# Fitting a nanobody to a Kocuria NAD(P)-binding protein

The surface this nanobody covers lies where a helix meets a loop on an NAD(P)-binding domain-containing protein from Kocuria. The helix offers charged side chains next to a small, largely nonpolar patch, while the loop exposes backbone groups for hydrogen bonding.

Target sequence: MKLAVVGATGRTGREVVTQALARGHQVQALIRNPDAFQLHHRRLTAIPGDVLEPATLAPLVKGVEAVISAVGIGAQRTPTQVYSAGTQNLLEAMAGTGAQRIITISSGTLADGSTASLGQRAFLSPLLHRLYGASYTDMRHMEQLLEESPAQWTVMRPPYLADRPASGTYRFNTAGITRGIRSLAYPDLAAALLDALQQPDWFRRTVTISG

Starting nanobody: QVQLVESGGGLVQAGGSLRLSCAASGRTSGIYAVGWFRQAQGKEREFVATINVRIDLTYYTNSVKGRFTISRDDATNTVYLQMNSLKPEDTAIYYCAASRRNSFSSYLTERGYDYWGQGTQVTVSS

A model of the two together, with the target as the first chain:
Amino acid sequence: MKLAVVGATGRTGREVVTQALARGHQVQALIRNPDAFQLHHRRLTAIPGDVLEPATLAPLVKGVEAVISAVGIGAQRTPTQVYSAGTQNLLEAMAGTGAQRIITISSGTLADGSTASLGQRAFLSPLLHRLYGASYTDMRHMEQLLEESPAQWTVMRPPYLADRPASGTYRFNTAGITRGIRSLAYPDLAAALLDALQQPDWFRRTVTISG
Amino acid sequence: QVQLVESGGGLVQAGGSLRLSCAASGRTSGIYAVGWFRQAQGKEREFVATINVRIDLTYYTNSVKGRFTISRDDATNTVYLQMNSLKPEDTAIYYCAASRRNSFSSYLTERGYDYWGQGTQVTVSS
Repeated sequence: MKLAVVGATGRTGREVVTQALARGHQVQALIRNPDAFQLHHRRLTAIPGDVLEPATLAPLVKGVEAVISAVGIGAQRTPTQVYSAGTQNLLEAMAGTGAQRIITISSGTLADGSTASLGQRAFLSPLLHRLYGASYTDMRHMEQLLEESPAQWTVMRPPYLADRPASGTYRFNTAGITRGIRSLAYPDLAAALLDALQQPDWFRRTVTISG
Repeated sequence: QVQLVESGGGLVQAGGSLRLSCAASGRTSGIYAVGWFRQAQGKEREFVATINVRIDLTYYTNSVKGRFTISRDDATNTVYLQMNSLKPEDTAIYYCAASRRNSFSSYLTERGYDYWGQGTQVTVSS
């Protein structure tokens, strides 16, 4: 497939680009500074732009079959709109091209308090809000935007991500149920994002994954 | 079980070029990536460049991007580092390393590499 990738310089994004190329996809990566982009491949194109600058997105999504937004849960402790405003900009650019498939990353530990274990909610919520609260708030806005859109979206809700080699597996559910806090390796999250391209059961679903 | 031998180091004037070779022998069929690292006197060993030898995906540290090119020759199991526009700051012992891991993040750090060469000296005079 021809894919657009946002967040390609992050830990998850680099794994998505690498694995997409290994699977034979063509990749257009949105890069704020192409001179600093360190990955090179004959099927990889760096598109200069910023997801928060809508005018830069038309070249990114031109001729693509799907968009993967691999903007991960970074250590952002200041207010941000990158998830909500960035996704809205992507959806608007996609509407101009007819591309309908978009896969995004949200948070699995705060997404549905009713489905998380009591221990996860009581113990992790205050710590996670201290470290990532601005990002979580913005991710909920992103999820609302996607639900209101006609796009064939998937929201991936990972657990805590670990910087370790791929295990080659992950567990998932599509019912919005989060069980446990078992960490997931970055390359396993990337594999799940790419698997979502050919998973009709994940269309317009929130997928909770874990290691 | 995999041996790596670097060659091509030496003395060169600033602005000059060198090509390093990393020849692999032994059971190389499990190798996913070959990388180059360097260690200047008194400093930590640092990442320079890597190639995923299965798909020819290359990656460079910012200080060498545009000047260095990593490539491979499957017929001889050899990976090359072409170093152009050399600067005195490029003076170091250069090491090649091979990884059996199928994960991009592994290729950016020393811990991701399972086999190491003994190193070759590159000296760039001003």

Residues are numbered sequentially along each chain, not by an antibody scheme. All structures and binding effects here are computed, not measured.

In the starting design, the binder's CDR2 loop and the framework after it run along target residues F37 to H41 and reach T18 and A22 on the helix. Its CDR3 loop meets target R14, E15, T18 and L39. Each candidate makes two changes to the parent, meaning the best design so far.

## 1. What happens with L to S at position 57 and Y to H at position 59?

The candidate ranks far worse than its parent. In the parent, binder L57 lies against target T18, L39 and H41, bridging helix and loop, while binder Y59 covers target Q38 and L39 and hydrogen-bonds to Q38. The candidate cannot be placed reliably, so its contacts are unknown. Serine is probably too small and polar to replace leucine, though histidine may share the blame.

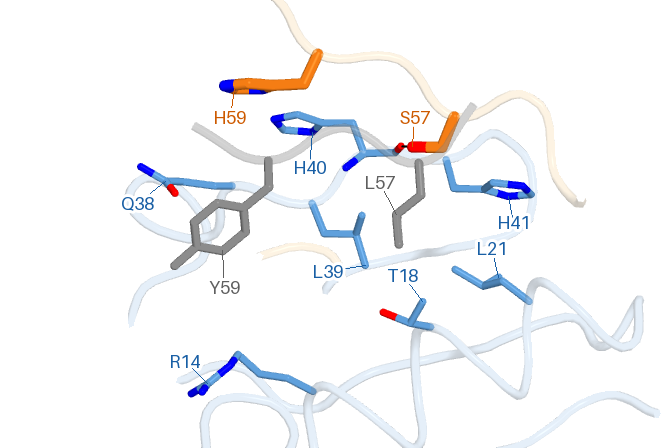
L to S at position 57 and Y to H at position 59, with old side chains gray, new ones orange and target residues, including T18, Q38, L39 and H41, blue. Dashes in these pictures mark polar contacts in a single prediction; only those that persist from model to model count as bonds in the text.

## 2. How do N to D at position 52 and T to I at position 58 fare?

They are favored by the calculation, and this candidate becomes the parent. Position 52 makes no lasting target contact either way. Position 58 keeps its backbone hydrogen bond to the backbone of target H40. Elsewhere, binder N62 gains contact with target Q38, and binder F104 loses target R14. These shifts do not clearly explain the gain, and neither change can be credited alone.

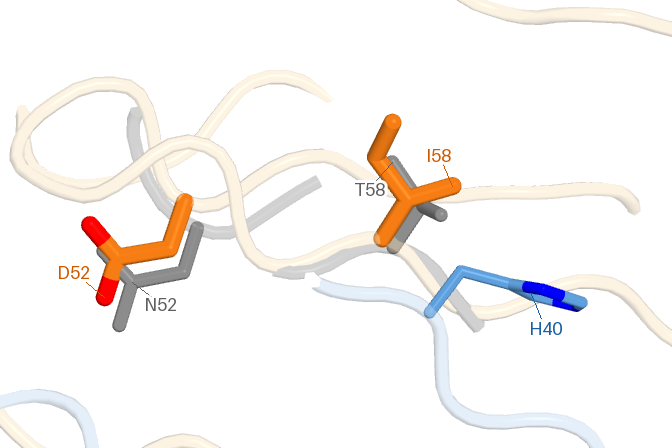
T to I at position 58 and N to D at position 52, with target H40.

## 3. What follows from I to V at position 58 and S to T at position 105?

Predicted affinity is lower. Binder V58 keeps the backbone bond to target H40 and also rests against that residue. Binder T105 hydrogen-bonds to target E15, as serine does. With no interaction lost, the contacts leave the decline unexplained.

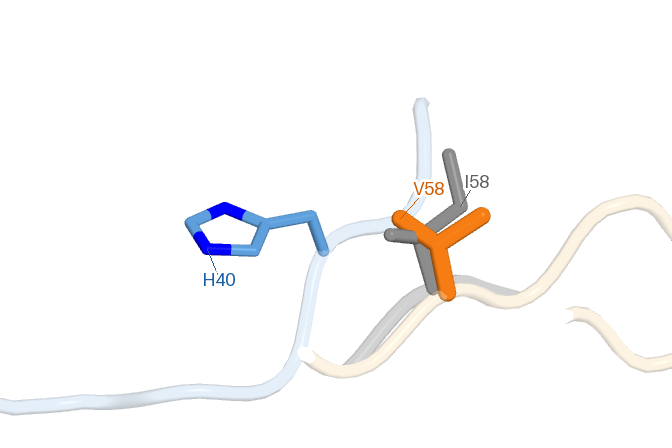
I to V at position 58, with target H40.

## 4. What about L to S at position 57 with F to I at position 104?

This pair is strongly disfavored. In the parent, binder L57 and F104 converge from different loops on target T18 and L39, forming a small hydrophobic core. The candidate has no dependable bound arrangement. Both candidates with S57 end this way, which suggests that the patch needs nonpolar bulk at position 57.

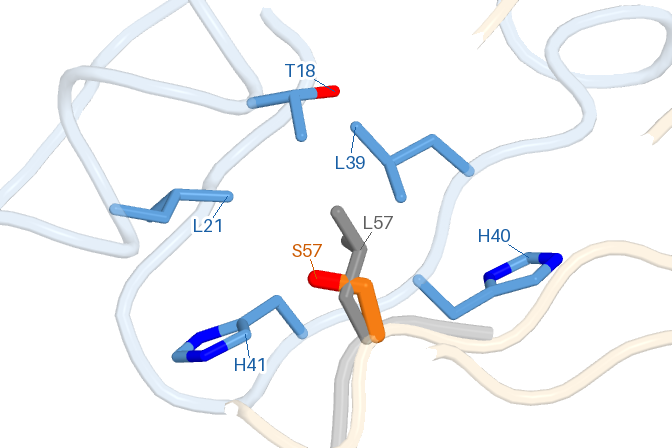
L to S at position 57, with target T18, L21, L39, H40 and H41.

## 5. What is the effect of Y to H at position 59 and S to N at position 105?

The ranking is about the same, and the parent stays. Binder S105 bonds only to target E15, whereas the longer amide of N105 also hydrogen-bonds to target R14 and the R11 backbone. Binder H59 still covers target Q38 and L39 and bonds to Q38.

Binder I55, R101 and N102 gain contacts with target T18, P165 and A166 respectively, but binder Y60 and N62 each give up an interaction with target Q38. The gains and losses may cancel.

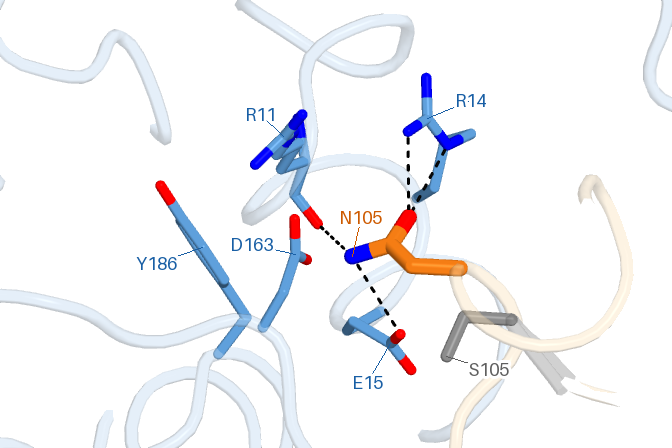
S to N at position 105, with target R11, R14, E15, D163 and Y186.

## 6. How does L to I at position 57 combine with Y to L at position 59?

The candidate is predicted to bind far worse. No reliable placement emerges to compare with the parent, where these positions cover target T18, Q38, L39 and H41. Isoleucine branches closer to the backbone than leucine and may fit differently, while leucine lacks tyrosine's ring and hydroxyl. Hydrophobicity alone seems insufficient here.

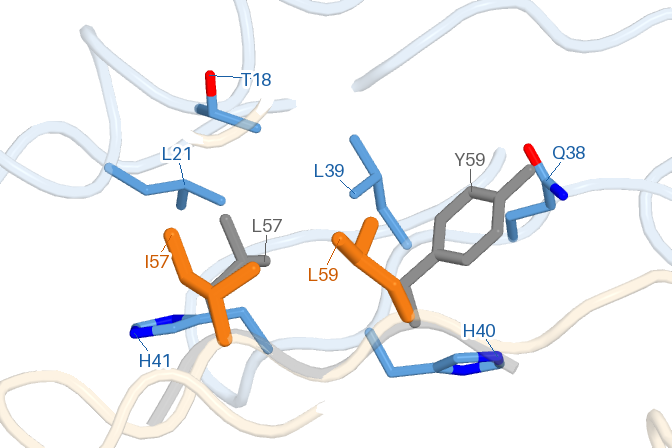
L to I at position 57 and Y to L at position 59, with target residues including T18, Q38, L39 and H41.

## 7. What comes of D to Y at position 56 and I to T at position 58?

Together they are expected to hurt. Binder position 56 only grazes target H40 and H41 with either side chain, so the ring adds little contact. Binder T58 keeps the backbone bond to target H40. Undoing the earlier change at 58 may matter, but the contacts show no cause.

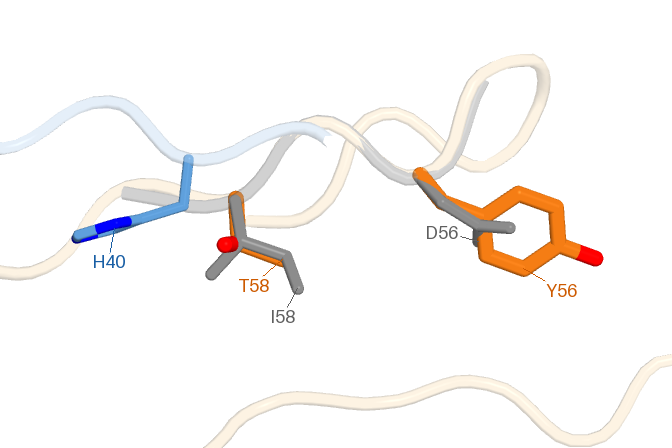
I to T at position 58 and D to Y at position 56, with target H40.

## 8. Where do I to L at position 58 and S to T at position 103 lead?

Predicted affinity is essentially unchanged, so the parent is kept. Binder L58 preserves the backbone bond to target H40. Binder S103 only brushes target E15, whereas T103, with its added methyl group, leans on target P187. Leucine appears to be an acceptable stand-in for isoleucine, unless the two changes offset each other.

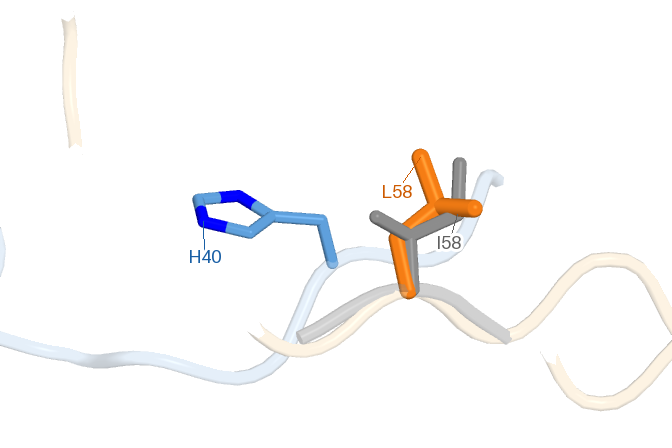
I to L at position 58, with target H40.

## 9. What do F to I at position 104 and S to V at position 105 do?

The candidate ranks worse. Binder I104 retains target T18 and L39 and adds R14 and E15, and binder S103 gains a bond to target E15. Binder V105 bonds to that glutamate through its backbone but has no hydroxyl to offer, and binder N62 loses target Q38. A nonpolar side chain beside a charged carboxylate may cost more than the added contacts return.

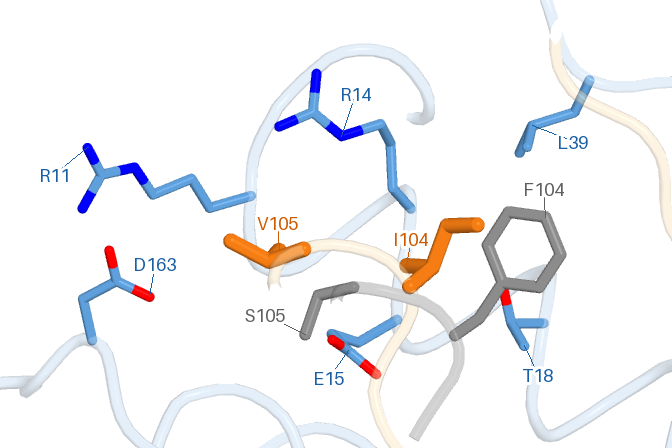
F to I at position 104 and S to V at position 105, with target residues including R14, E15, T18 and L39.

## 10. How do I to T at position 58 and G to N at position 112 compare with the parent?

The calculation disfavors them. The backbone bond from position 58 to target H40 persists, and position 112 has no stable target contact before or after. Binder S103 gains a bond to target E15, while binder N62 leaves target Q38. A second decline with T58, alongside a different change, hints that isoleucine is preferable there.

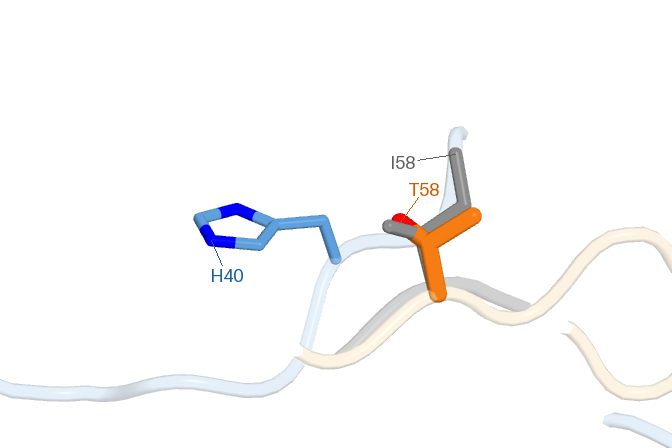
I to T at position 58, with target H40.

## 11. What results from D to L at position 56 and S to K at position 105?

Binding is predicted to be worse. Binder L56, like the aspartate, stays at the fringe of target H40 and H41. Binder K105 forms a salt bridge with target D163 in place of serine's hydrogen bond to target E15. The long, flexible lysine may be making a poor trade, though position 56 could also contribute.

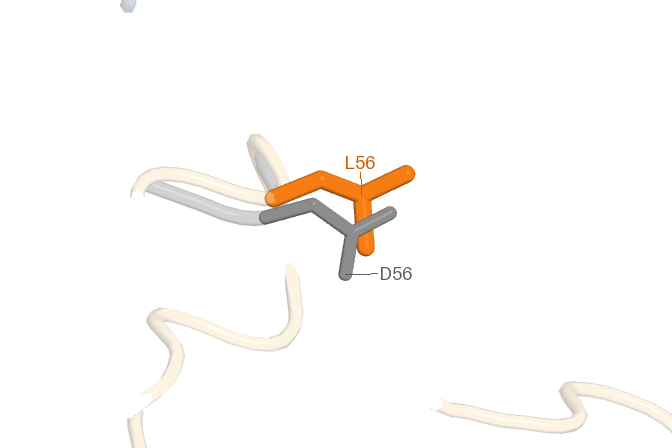
D to L at position 56, with no target residue near enough to draw.

## 12. What happens with I to Y at position 58 and F to T at position 104?

Predicted affinity is far lower. The parent's backbone bond at target H40 and its aromatic cover of target T18 and L39 give way to an uncertain placement. Threonine is plausibly too small and polar for that patch, and tyrosine may be too bulky at 58.

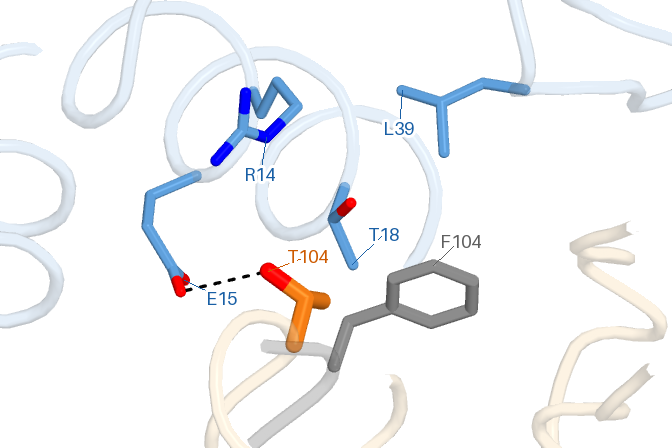
F to T at position 104, with target R14, E15, T18 and L39.

## 13. How do I to M at position 55 and L to A at position 108 fare?

They rank far worse. In the parent, binder I55 nestles against target L21 and A22 and bonds through its backbone to target H41, while binder L108 skims target R14. The candidate yields no trustworthy complex. Flexible methionine may fit the helix less snugly, or alanine may remove support for CDR3.

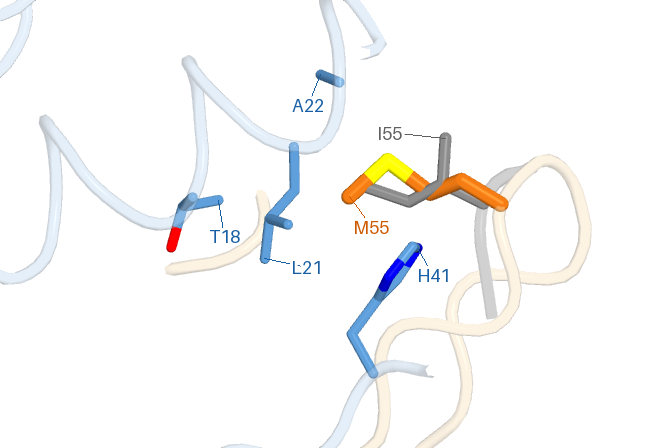
I to M at position 55, with target T18, L21, A22 and H41.

## 14. What about Y to T at position 59 with S to T at position 103?

The pair is expected to hurt greatly. Binder T59 still touches target Q38 and bonds to its backbone, but no longer reaches target L39. Binder Y60 and N62 also lose interactions with Q38. Binder T103 remains marginal, near target E15 and A166. Since T103 is tolerated in candidate 8, losing the ring at 59 is the likelier cause.

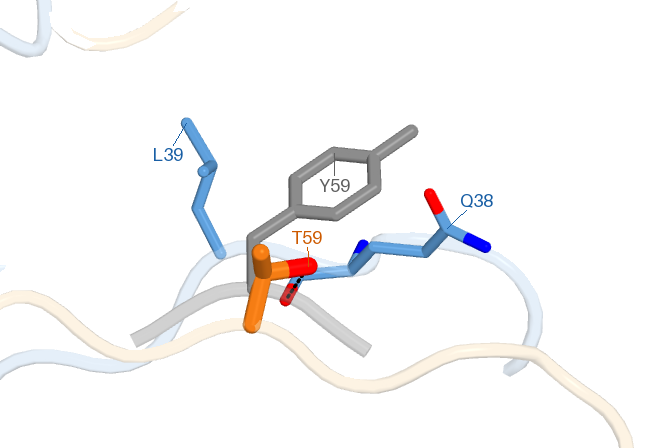
Y to T at position 59, with target Q38 and L39.

## 15. What follows from F to L at position 104 and S to N at position 105?

The candidate is predicted to bind far better and becomes the parent. Binder L104 keeps target T18 and L39, adds R14 and makes a backbone hydrogen bond to E15. Where serine bonds only to target E15, binder N105 links E15, R14 and the R11 backbone. Its amide both donates and accepts hydrogen bonds, which suits this mixed-charge site.

Binder R101, S103 and L108 also engage target P165, E15 and R14 respectively. Candidate 5 has the same asparagine network without a net gain, so either L104 matters here or H59 masks a benefit there, or both.

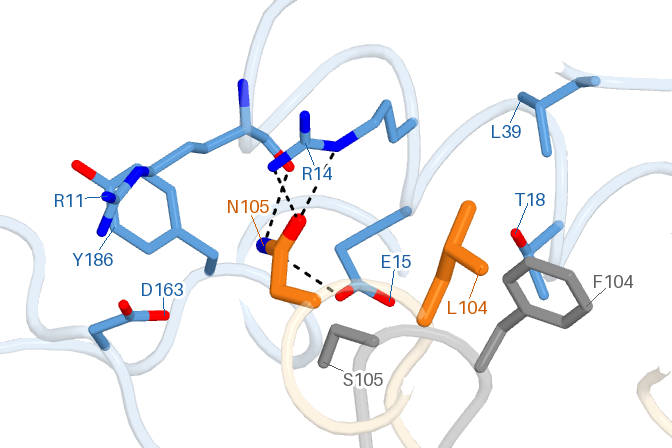
F to L at position 104 and S to N at position 105, with target residues including R11, R14, E15, T18 and L39.

## 16. What is the effect of Y to R at position 107 and T to I at position 109?

The candidate ranks better, and both changes are carried forward. Binder Y107 has no persistent target contact, and R107 only just reaches target T18. Position 109 makes no lasting contact in either form. The contacts do not explain the gain, though an effect on the shape of CDR3 is possible.

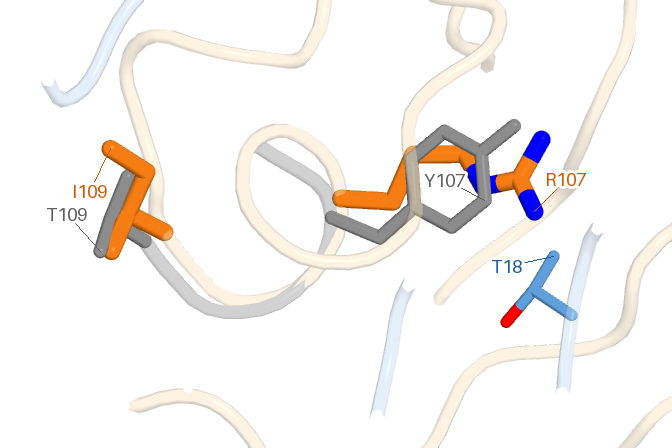
Y to R at position 107 and T to I at position 109, with target T18.

## 17. What comes of I to T at position 58 and Y to H at position 59?

The calculation strongly disfavors them. Binder T58 keeps its backbone bond to target H40. Binder H59 still lies against target Q38 and L39 but lacks tyrosine's hydrogen bond to Q38, which now bonds to binder N62. Binder N105 also loses some contact with target R11. The missing tyrosine bond may compound the cost already suspected for T58.

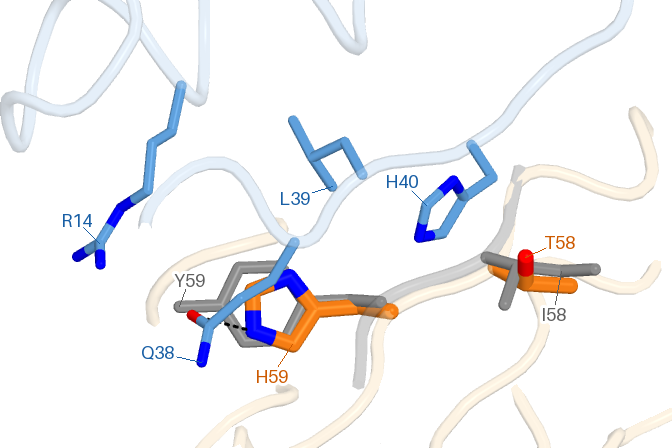
I to T at position 58 and Y to H at position 59, with target R14, Q38, L39 and H40.

## What does this target want from a binder?

The best design is candidate 16, which ranks far better than the start. It carries N to D at position 52, T to I at 58, F to L at 104, S to N at 105, Y to R at 107 and T to I at 109.

Final nanobody: QVQLVESGGGLVQAGGSLRLSCAASGRTSGIYAVGWFRQAQGKEREFVATIDVRIDLIYYTNSVKGRFTISRDDATNTVYLQMNSLKPEDTAIYYCAASRRNSLNSRLIERGYDYWGQGTQVTVSS

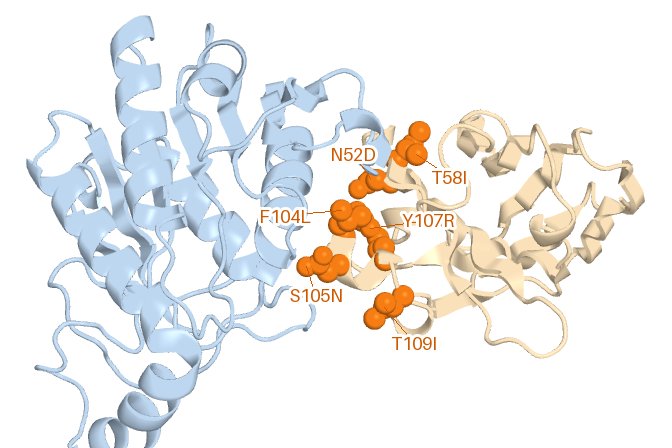
The whole final complex, with the target pale blue, the binder pale orange and side chains that differ from the start as orange spheres.

The predictions favor a hydrophobic center, with binder L57 and L104 sharing target T18 and L39, and binder I55 against target L21 and A22. Along the target loop, they favor backbone pairing of binder I58 with target H40 and binder Y60 with target Q38, flanked by binder K65 at target D35 and F37. Position 58 appears to suit isoleucine or leucine. Position 59 does best with tyrosine, which spans target Q38 and L39 and supplies a hydrogen bond.

At the charged end of the helix, the predictions favor compact polar side chains. Binder S103 and N105 bond to target E15, and the asparagine also reaches target R11 and R14. Binder D52, R107 and I109 belong to favored pairs despite having little direct contact.

Because all changes come in pairs, single-position preferences remain inferences. With that caution, the predictions argue against small polar residues at 57, 59 and 104, threonine at 58, valine or lysine at 105, and disturbing binder I55 and L108 together.